The site on this DUF5640 domain-containing protein from Lactobacillaceae poses a mixed chemical problem. Its strands are rich in tyrosine, while its loops combine glycines with charges of both signs, so an antibody Fv must cover greasy surface without stranding polar groups. All structures and binding effects described here are model predictions, not experimental findings.

Target sequence, possibly one domain of the protein: MRLKELAVGVAATAMLGAGFVSGAQQVSAAAWHKGSPKLFIGTWKSDGYPLYKFTANKITVYGKGGGTSKAMYKYLGHKKYTVKYKVQGYHYKETFTYVDSHKLKGHGFNLTR

Starting Fv: VH: EVQLVESGGGLVQPGGSLRLSCAASGYTFSKSVINWVRQAPGKGLEWVGWIDVGTGETTYAADFKRRFTFSLDTSKSTAYLQMNSLRAEDTAVYYCAKQTVYGNIIAPGFNVWGQGTLVTVSS VL: DIQMTQSPSSLSASVGDRVTITCSASQDININLNWYQQKPGKAPKVLIYFADNLASGVPSRFSGSGSGTDFTLTISSLQPEDFATYYCQQDYNDPDTFGQGTKVEIK

In silico complex, binder last:
Amino acid sequence: MRLKELAVGVAATAMLGAGFVSGAQQVSAAAWHKGSPKLFIGTWKSDGYPLYKFTANKITVYGKGGGTSKAMYKYLGHKKYTVKYKVQGYHYKETFTYVDSHKLKGHGFNLTR
Amino acid sequence: EVQLVESGGGLVQPGGSLRLSCAASGYTFSKSVINWVRQAPGKGLEWVGWIDVGTGETTYAADFKRRFTFSLDTSKSTAYLQMNSLRAEDTAVYYCAKQTVYGNIIAPGFNVWGQGTLVTVSS
Amino acid sequence: DIQMTQSPSSLSASVGDRVTITCSASQDININLNWYQQKPGKAPKVLIYFADNLASGVPSRFSGSGSGTDFTLTISSLQPEDFATYYCQQDYNDPDTFGQGTKVEIK
């Protein structure tokens, strides 16, 4: 997993965007919730590679050094979710934009189911 | 078309140094990991290590981390393998091979390989 | 380090034969097992990802199976162009490790 480096390089704060202004809809948007976003349930692929699998309580990450973890998520508004998990002793976060039932966007990549 | 091309191999004396190049084309270089793999004549494949092009992070197999160093020139879409204190047992064809990166995920398998470059360490 | 052991080290077979190559990991690697084909004088080429997913352009006579520690590559009907050395590779944890290879010769 590339993921060890993400914990150090949380410069990804620039990727959150300035779209938080509609906070009235998402008063609890800063709160962490146990499990996966309901909309994410299933297996998601890029270029034919399965990369993420979400169940109600867990995330599976399929890449090098991957594994299965209990998941937590935070809704950021504007269809954006941050998911956090722990694999092989390392903590990870990934922010996704839910586009529709067949498409998630990550930072610089697309997932399909 | 996605390609990797190694260069810089040749004959070197024991104790010498050599720098190999891995020139990448046809894809977004920063969204990859470059692995170095070697194959001694008549032998199997041996992983040397990898460099994450996007982060600059490196990992070396234990036998190489004191003598081999990976680096990048991203303006040239090129990865380098600097080999120092070379020994006869370092004689091999050296390959670079890539994996695609999707967010935090390094996709499985080395999906593009270069043709290899021969390093011969001999008096 | 995770050791990968292939069996057999070599075999001879006729065109049309079913060929089976096994790969054993020294610890559980889930499905993080890839297969490569290498022809003489050429770079390796990936055949299979994640134990059983065929890479693009690979003929359907190739298949993979297994999980955990025991994995199999099968060629259902051997063709003359399948003369090569086959390697398994785990990419579960660093360092990546390859099996020692299986040389397949056509009789």

Numbering is sequential along each chain. Binder residues are marked heavy or light, and all others belong to the target. The starting Fv is the current lead until another design replaces it.

## Design 1

Heavy S30->A + heavy I105->F is expected to be a much weaker binder than the current lead. Heavy S30 in CDR-H1 only grazes R2, whereas heavy I105 in CDR-H3 packs against L51, Y52 and V61. A phenyl ring may be too large for that patch, but no reliable pose emerges to show this.

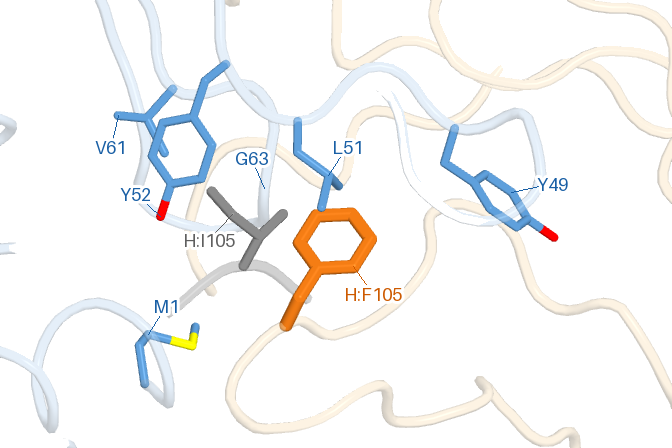
Heavy I105->F near target L51, Y52 and V61, with the old side chain gray, the new one orange and the target blue. Dashes in these pictures mark polar contacts in a single prediction; the text goes by what most predictions agree on, which may be fewer bonds.

## Design 2

For heavy G103->W + heavy A107->V, both in CDR-H3, the expectation is a weaker binder. The glycine lightly touches R2 and F109, while tryptophan packs on L6, H107, G108 and F109 and hydrogen-bonds to the H107 backbone. Valine keeps alanine's contact with Y49. Heavy I105 loses V61, so the added bulk may disturb the loop's seating.

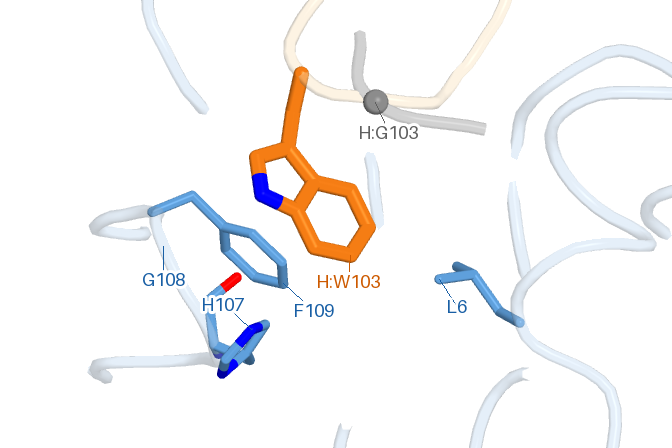
Heavy G103->W with target L6, H107, G108 and F109, the old binder laid onto the new pose.

## Design 3

Heavy Y102->S + light F50->H is also expected to be a weaker binder. The CDR-H3 tyrosine lies against S46, D47, Y49, L51 and F109 and hydrogen-bonds to D47, whereas serine offers just a hydrogen bond to S46. In CDR-L2, histidine keeps Y62, bonds to its backbone and trades P50 for G63. The new polar contacts probably cannot repay the lost aromatic packing.

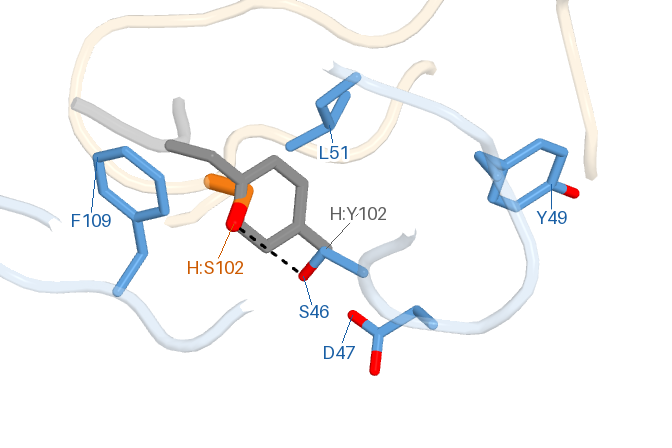
Heavy Y102->S with target S46, D47, Y49, L51 and F109.

## Design 4

With heavy V101->D + heavy A107->V, the Fv is expected to be a far weaker binder. In the current lead these CDR-H3 residues rest on R2 and Y49, respectively. Aspartate might seem a natural partner for arginine, but it removes nonpolar contact and is costly to desolvate. The pose is too uncertain to confirm that reading.

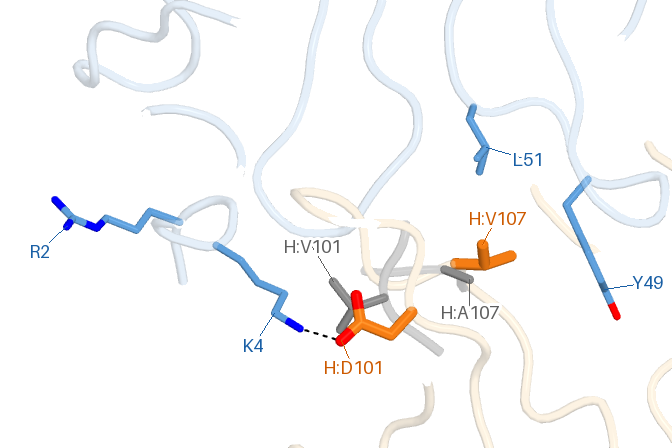
Heavy V101->D + heavy A107->V near target R2, K4, Y49 and L51.

## Design 5

Heavy Y102->W + light D94->L gives what is expected to be a weaker binder. Tryptophan stays aromatic but lacks the hydroxyl of the tyrosine that bonds to D47, and leucine cannot maintain the CDR-L3 aspartate's salt bridge to K64. Either could matter, and no dependable pose is available.

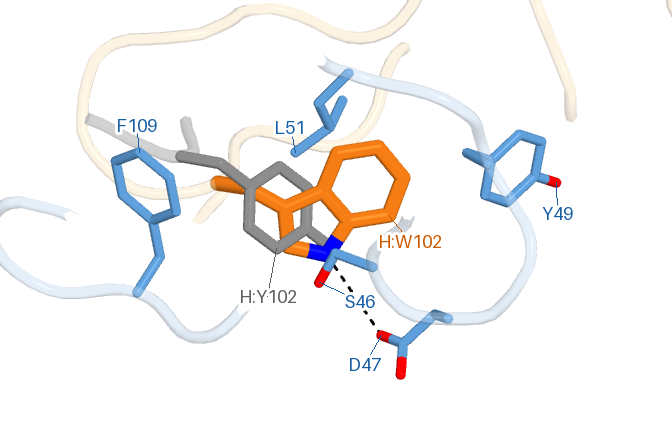
Heavy Y102->W near target S46, D47, Y49, L51 and F109.

## Design 6

Heavy I105->G + light D94->H is expected to be a much weaker binder. Glycine removes the side chain covering L51, Y52 and V61 and may loosen the loop, while histidine removes a negative charge beside K64. The model cannot place this Fv with confidence.

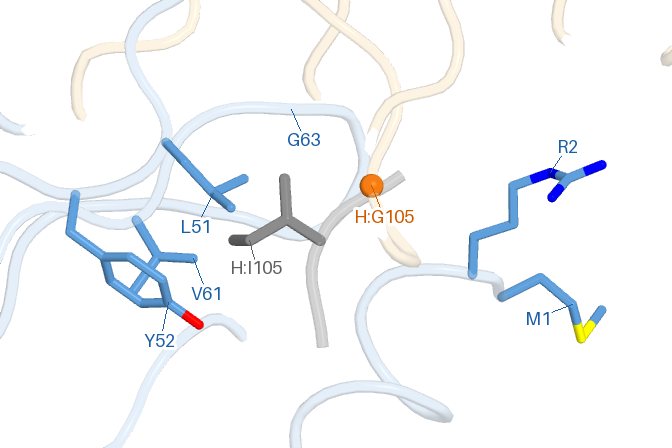
Heavy I105->G near target L51, Y52 and V61.

## Design 7

Light N32->S + light Y92->L leaves predicted binding about unchanged. The CDR-L1 asparagine brushes the stretch from Y62 to G65, and serine brushes only G63. In CDR-L3, leucine retains tyrosine's backbone hydrogen bond to G65, which needs no particular side chain, and adds packing on G66. The current lead stays.

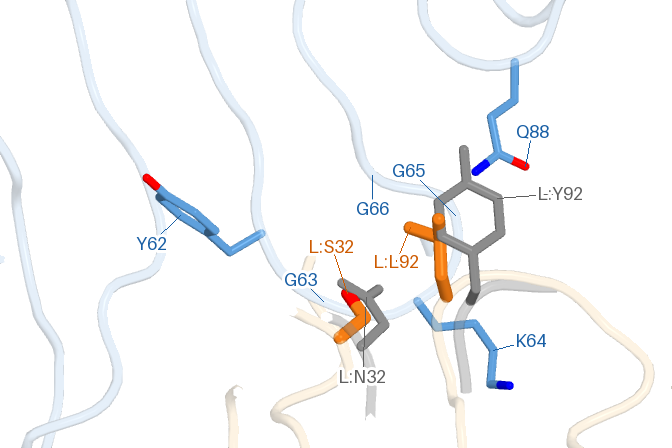
Light Y92->L + light N32->S beside target Y62 through G66 and Q88.

## Design 8

A weaker binder is expected from heavy T55->I + heavy G103->Y. In CDR-H2, isoleucine skims R2 and E5 just as threonine does. Tyrosine replaces glycine's slight contacts with packing on H107 and F109 and hydrogen bonds to H107 and R2. These gains do not explain the result, though the loop may need glycine's conformational freedom.

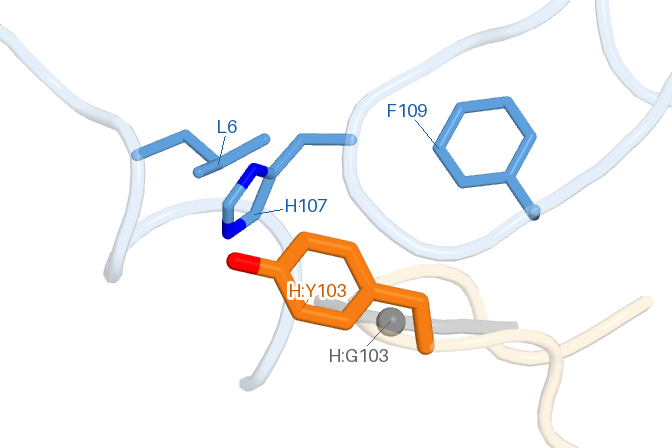
Heavy G103->Y with target L6, H107 and F109, the old binder laid onto the new pose.

## Design 9

Light N32->L + light P95->F is expected to be a stronger binder and becomes the current lead. Leucine exchanges asparagine's glancing contacts for packing on G66, where the lack of a side chain allows close approach. Phenylalanine in CDR-L3 just reaches K64, whereas proline has no steady contact.

The K64 salt bridge from light D94 gives way to one from light D91. Backbone hydrogen bonds also form from light D91 to G65 and from light N93 to K64. A better fit between the loops may underlie the gain, though neither substitution is tested alone.

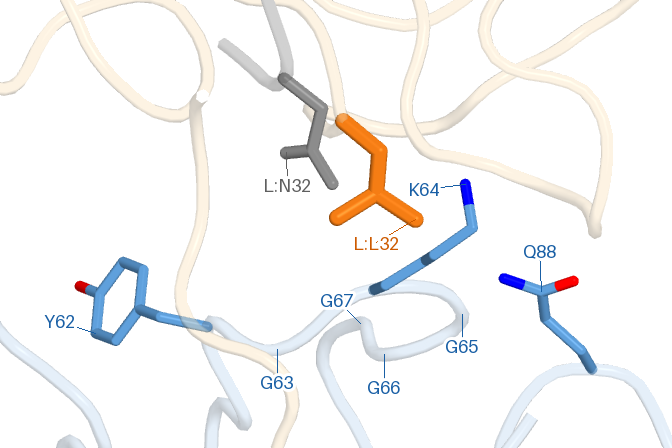
Light N32->L beside target Y62 through G67 and Q88.

## Design 10

Heavy I105->V + light D94->N is expected to be a stronger binder again, and both substitutions carry forward. Isoleucine packs on L51 and Y52 in the current lead, while the shorter valine contacts M1, Y52 and V61. Light D94 now rests on M1 without a salt bridge, so neutralizing it may cost little, and asparagine merely grazes K64. Heavy N104 gains hydrogen bonds to the R2 and K93 backbones, and the heavy S30 backbone bonds to R2, suggesting closer seating.

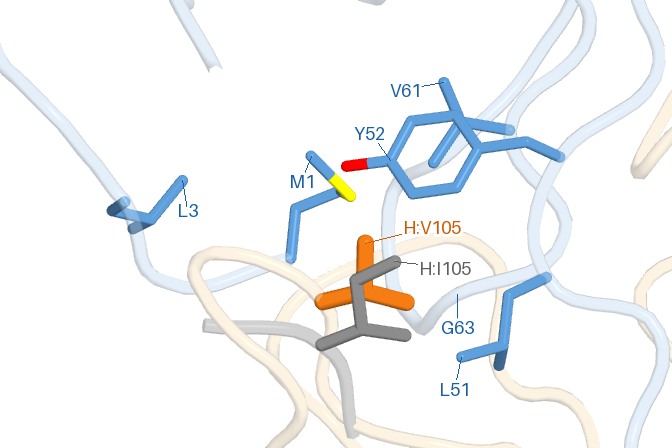
Heavy I105->V with target M1, L3, L51, Y52, V61 and G63.

## Design 11

Heavy A107->S + light D91->M, expected to be a stronger binder, takes over as the current lead. Serine gives up alanine's packing on Y49, and the bond from heavy S30 to R2 disappears. In CDR-L3, methionine loses aspartate's salt bridge but keeps the packing on K64 and the backbone bond to G65. The contacts offer no clear reason for the gain.

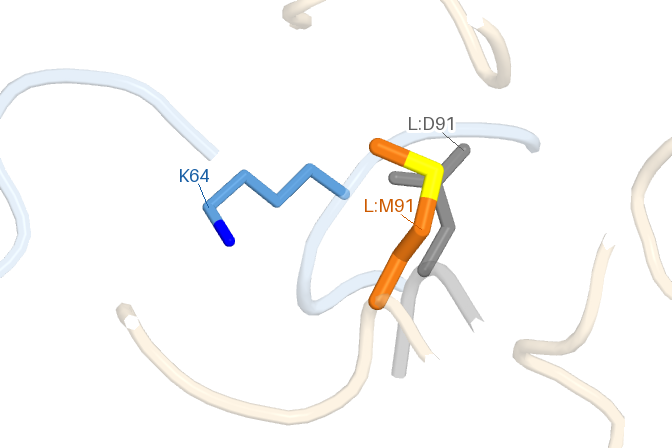
Light D91->M beside target K64.

## Design 12

Heavy Q99->N + heavy T100->N is expected to be a comparable binder and is not carried forward. Neither original CDR-H3 residue touches the target steadily. Heavy N99 remains out of contact and heavy N100 only skims D47 and Y49, consistent with peripheral positions.

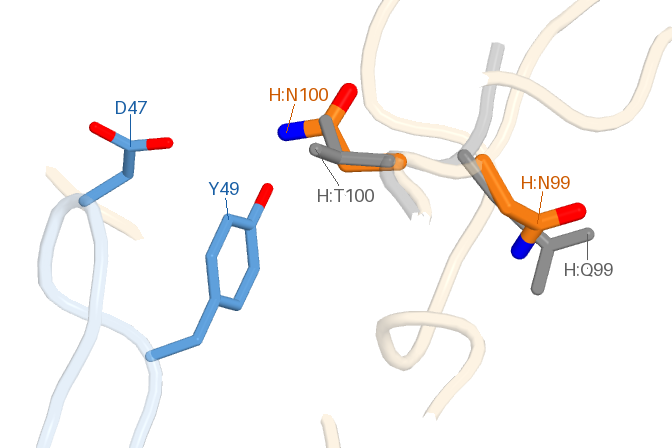
Heavy T100->N + heavy Q99->N near target D47 and Y49.

## Design 13

With heavy V101->Q + heavy G103->K, a far weaker binder is expected, and the pose is unreliable. Glutamine replaces the compact valine lying on R2. Lysine introduces a long, charged chain where glycine barely meets R2, E94 and F109. Crowding or repulsion from R2 could outweigh any attraction to E94.

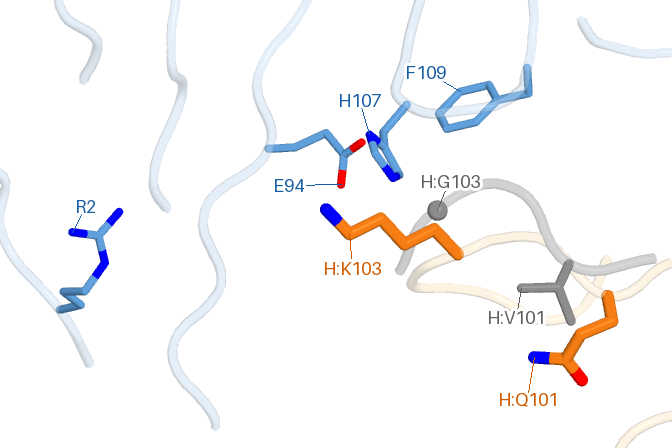
Heavy G103->K + heavy V101->Q near target R2, E94, H107 and F109.

## Design 14

Heavy Y102->D + heavy N111->D is expected to be a much weaker binder, again without a trustworthy pose. The first substitution removes the ring covering L51 and F109 and puts a negative charge near D47, tyrosine's hydrogen-bond partner. The second charges a CDR-H3 residue that hardly touches Y49. The tyrosine's loss is the likelier cause.

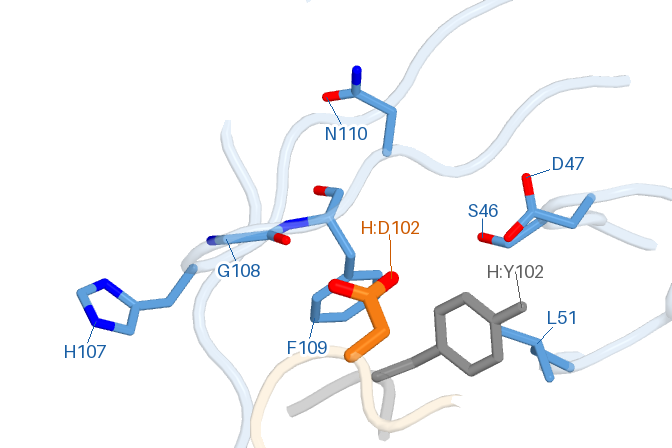
Heavy Y102->D near target S46, D47, L51 and F109, the variant laid onto the earlier design's pose.

## Design 15

Little change in binding is predicted for heavy Q99->N + light M91->D, and the current lead remains. Heavy position 99 stays clear of the target. The restored aspartate packs on K64 and bonds to the G65 backbone as methionine does, without recovering its salt bridge. This argues against crediting methionine alone for the gain in design 11.

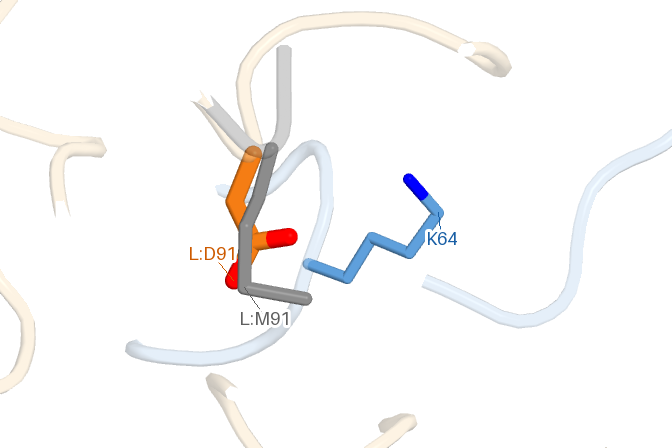
Light M91->D beside target K64.

## Design 16

Heavy G103->L + light N53->D is expected to be a far weaker binder and yields no credible pose. Leucine adds bulk where glycine lightly meets R2, E94 and F109, while aspartate charges a CDR-L2 position that only brushes P50. Large aromatic, charged and aliphatic replacements for this glycine all accompany predicted losses, suggesting a constraint of space or backbone shape.

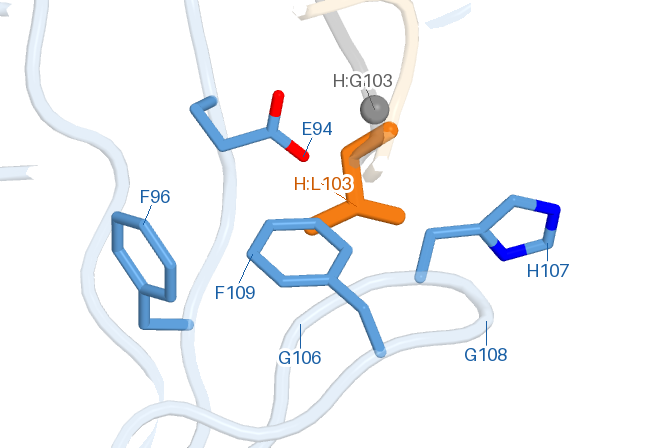
Heavy G103->L near target E94, H107 and F109, the variant laid onto the earlier design's pose.

## Design 17

For light Y92->G + light D96->N, both in CDR-L3, a much weaker binder is expected. Glycine keeps tyrosine's backbone hydrogen bond to Q88 but loses its packing there. Asparagine still lies against K64 but cannot form aspartate's salt bridge, the only one that lysine has left. An unpaired charge and a looser loop could both contribute.

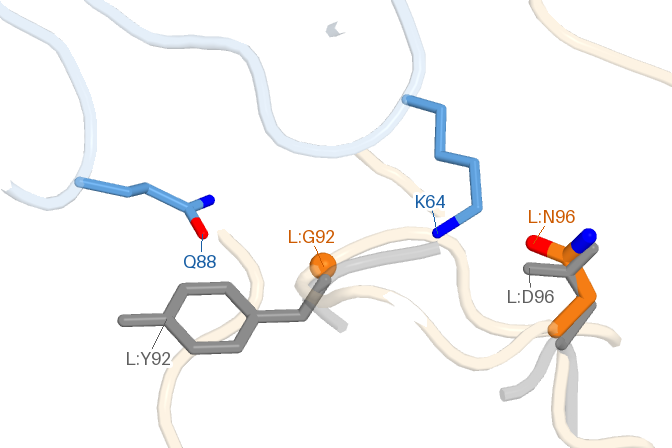
Light Y92->G + light D96->N with target K64 and Q88.

## What the predictions favor

Design 11 is the best overall and is expected to be a far stronger binder than the starting Fv, with a confidently modelled interface. It carries heavy I105->V + heavy A107->S and light N32->L + light D91->M + light D94->N + light P95->F.

Final Fv: VH: EVQLVESGGGLVQPGGSLRLSCAASGYTFSKSVINWVRQAPGKGLEWVGWIDVGTGETTYAADFKRRFTFSLDTSKSTAYLQMNSLRAEDTAVYYCAKQTVYGNVISPGFNVWGQGTLVTVSS VL: DIQMTQSPSSLSASVGDRVTITCSASQDINILLNWYQQKPGKAPKVLIYFADNLASGVPSRFSGSGSGTDFTLTISSLQPEDFATYYCQQMYNNFDTFGQGTKVEIK

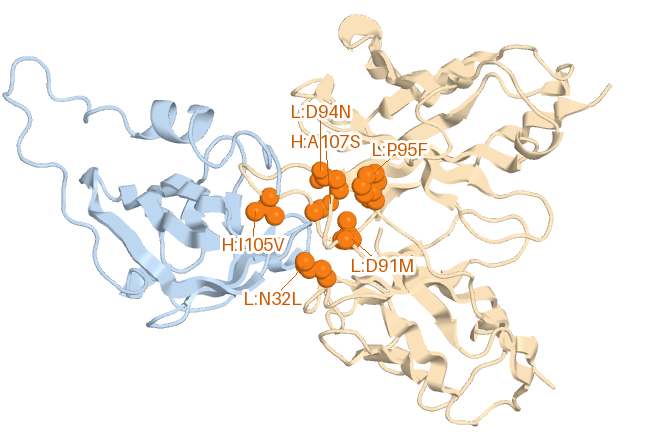
The final complex, with the target pale blue, the binder pale orange and side chains that differ from the start as orange spheres.

Because substitutions come in pairs, preferences at single positions are inferences. In CDR-H3, the predictions favor tyrosine at heavy 102 to cover L51 and F109 and bond to D47, glycine at heavy 103, and compact aliphatic residues at heavy 101 against R2 and heavy 105 against Y52 and V61. Heavy D52 pairing with R2, heavy N104 bonding to E94 and heavy I106 bonding to the K64 backbone also support the modelled interface, although none is varied.

In the light chain, the predictions favor leucine at 32 against G65 and G66, a substantial side chain at 92, and aspartate at 96 to pair with K64. One acidic partner appears enough for that lysine, with light 91 accepting methionine or aspartate and light 94 accepting asparagine. They disfavor bulk at heavy 103, polar residues at heavy 101, replacing heavy Y102, phenylalanine or glycine at heavy 105, and removing the light Y92 side chain together with the last salt bridge to K64.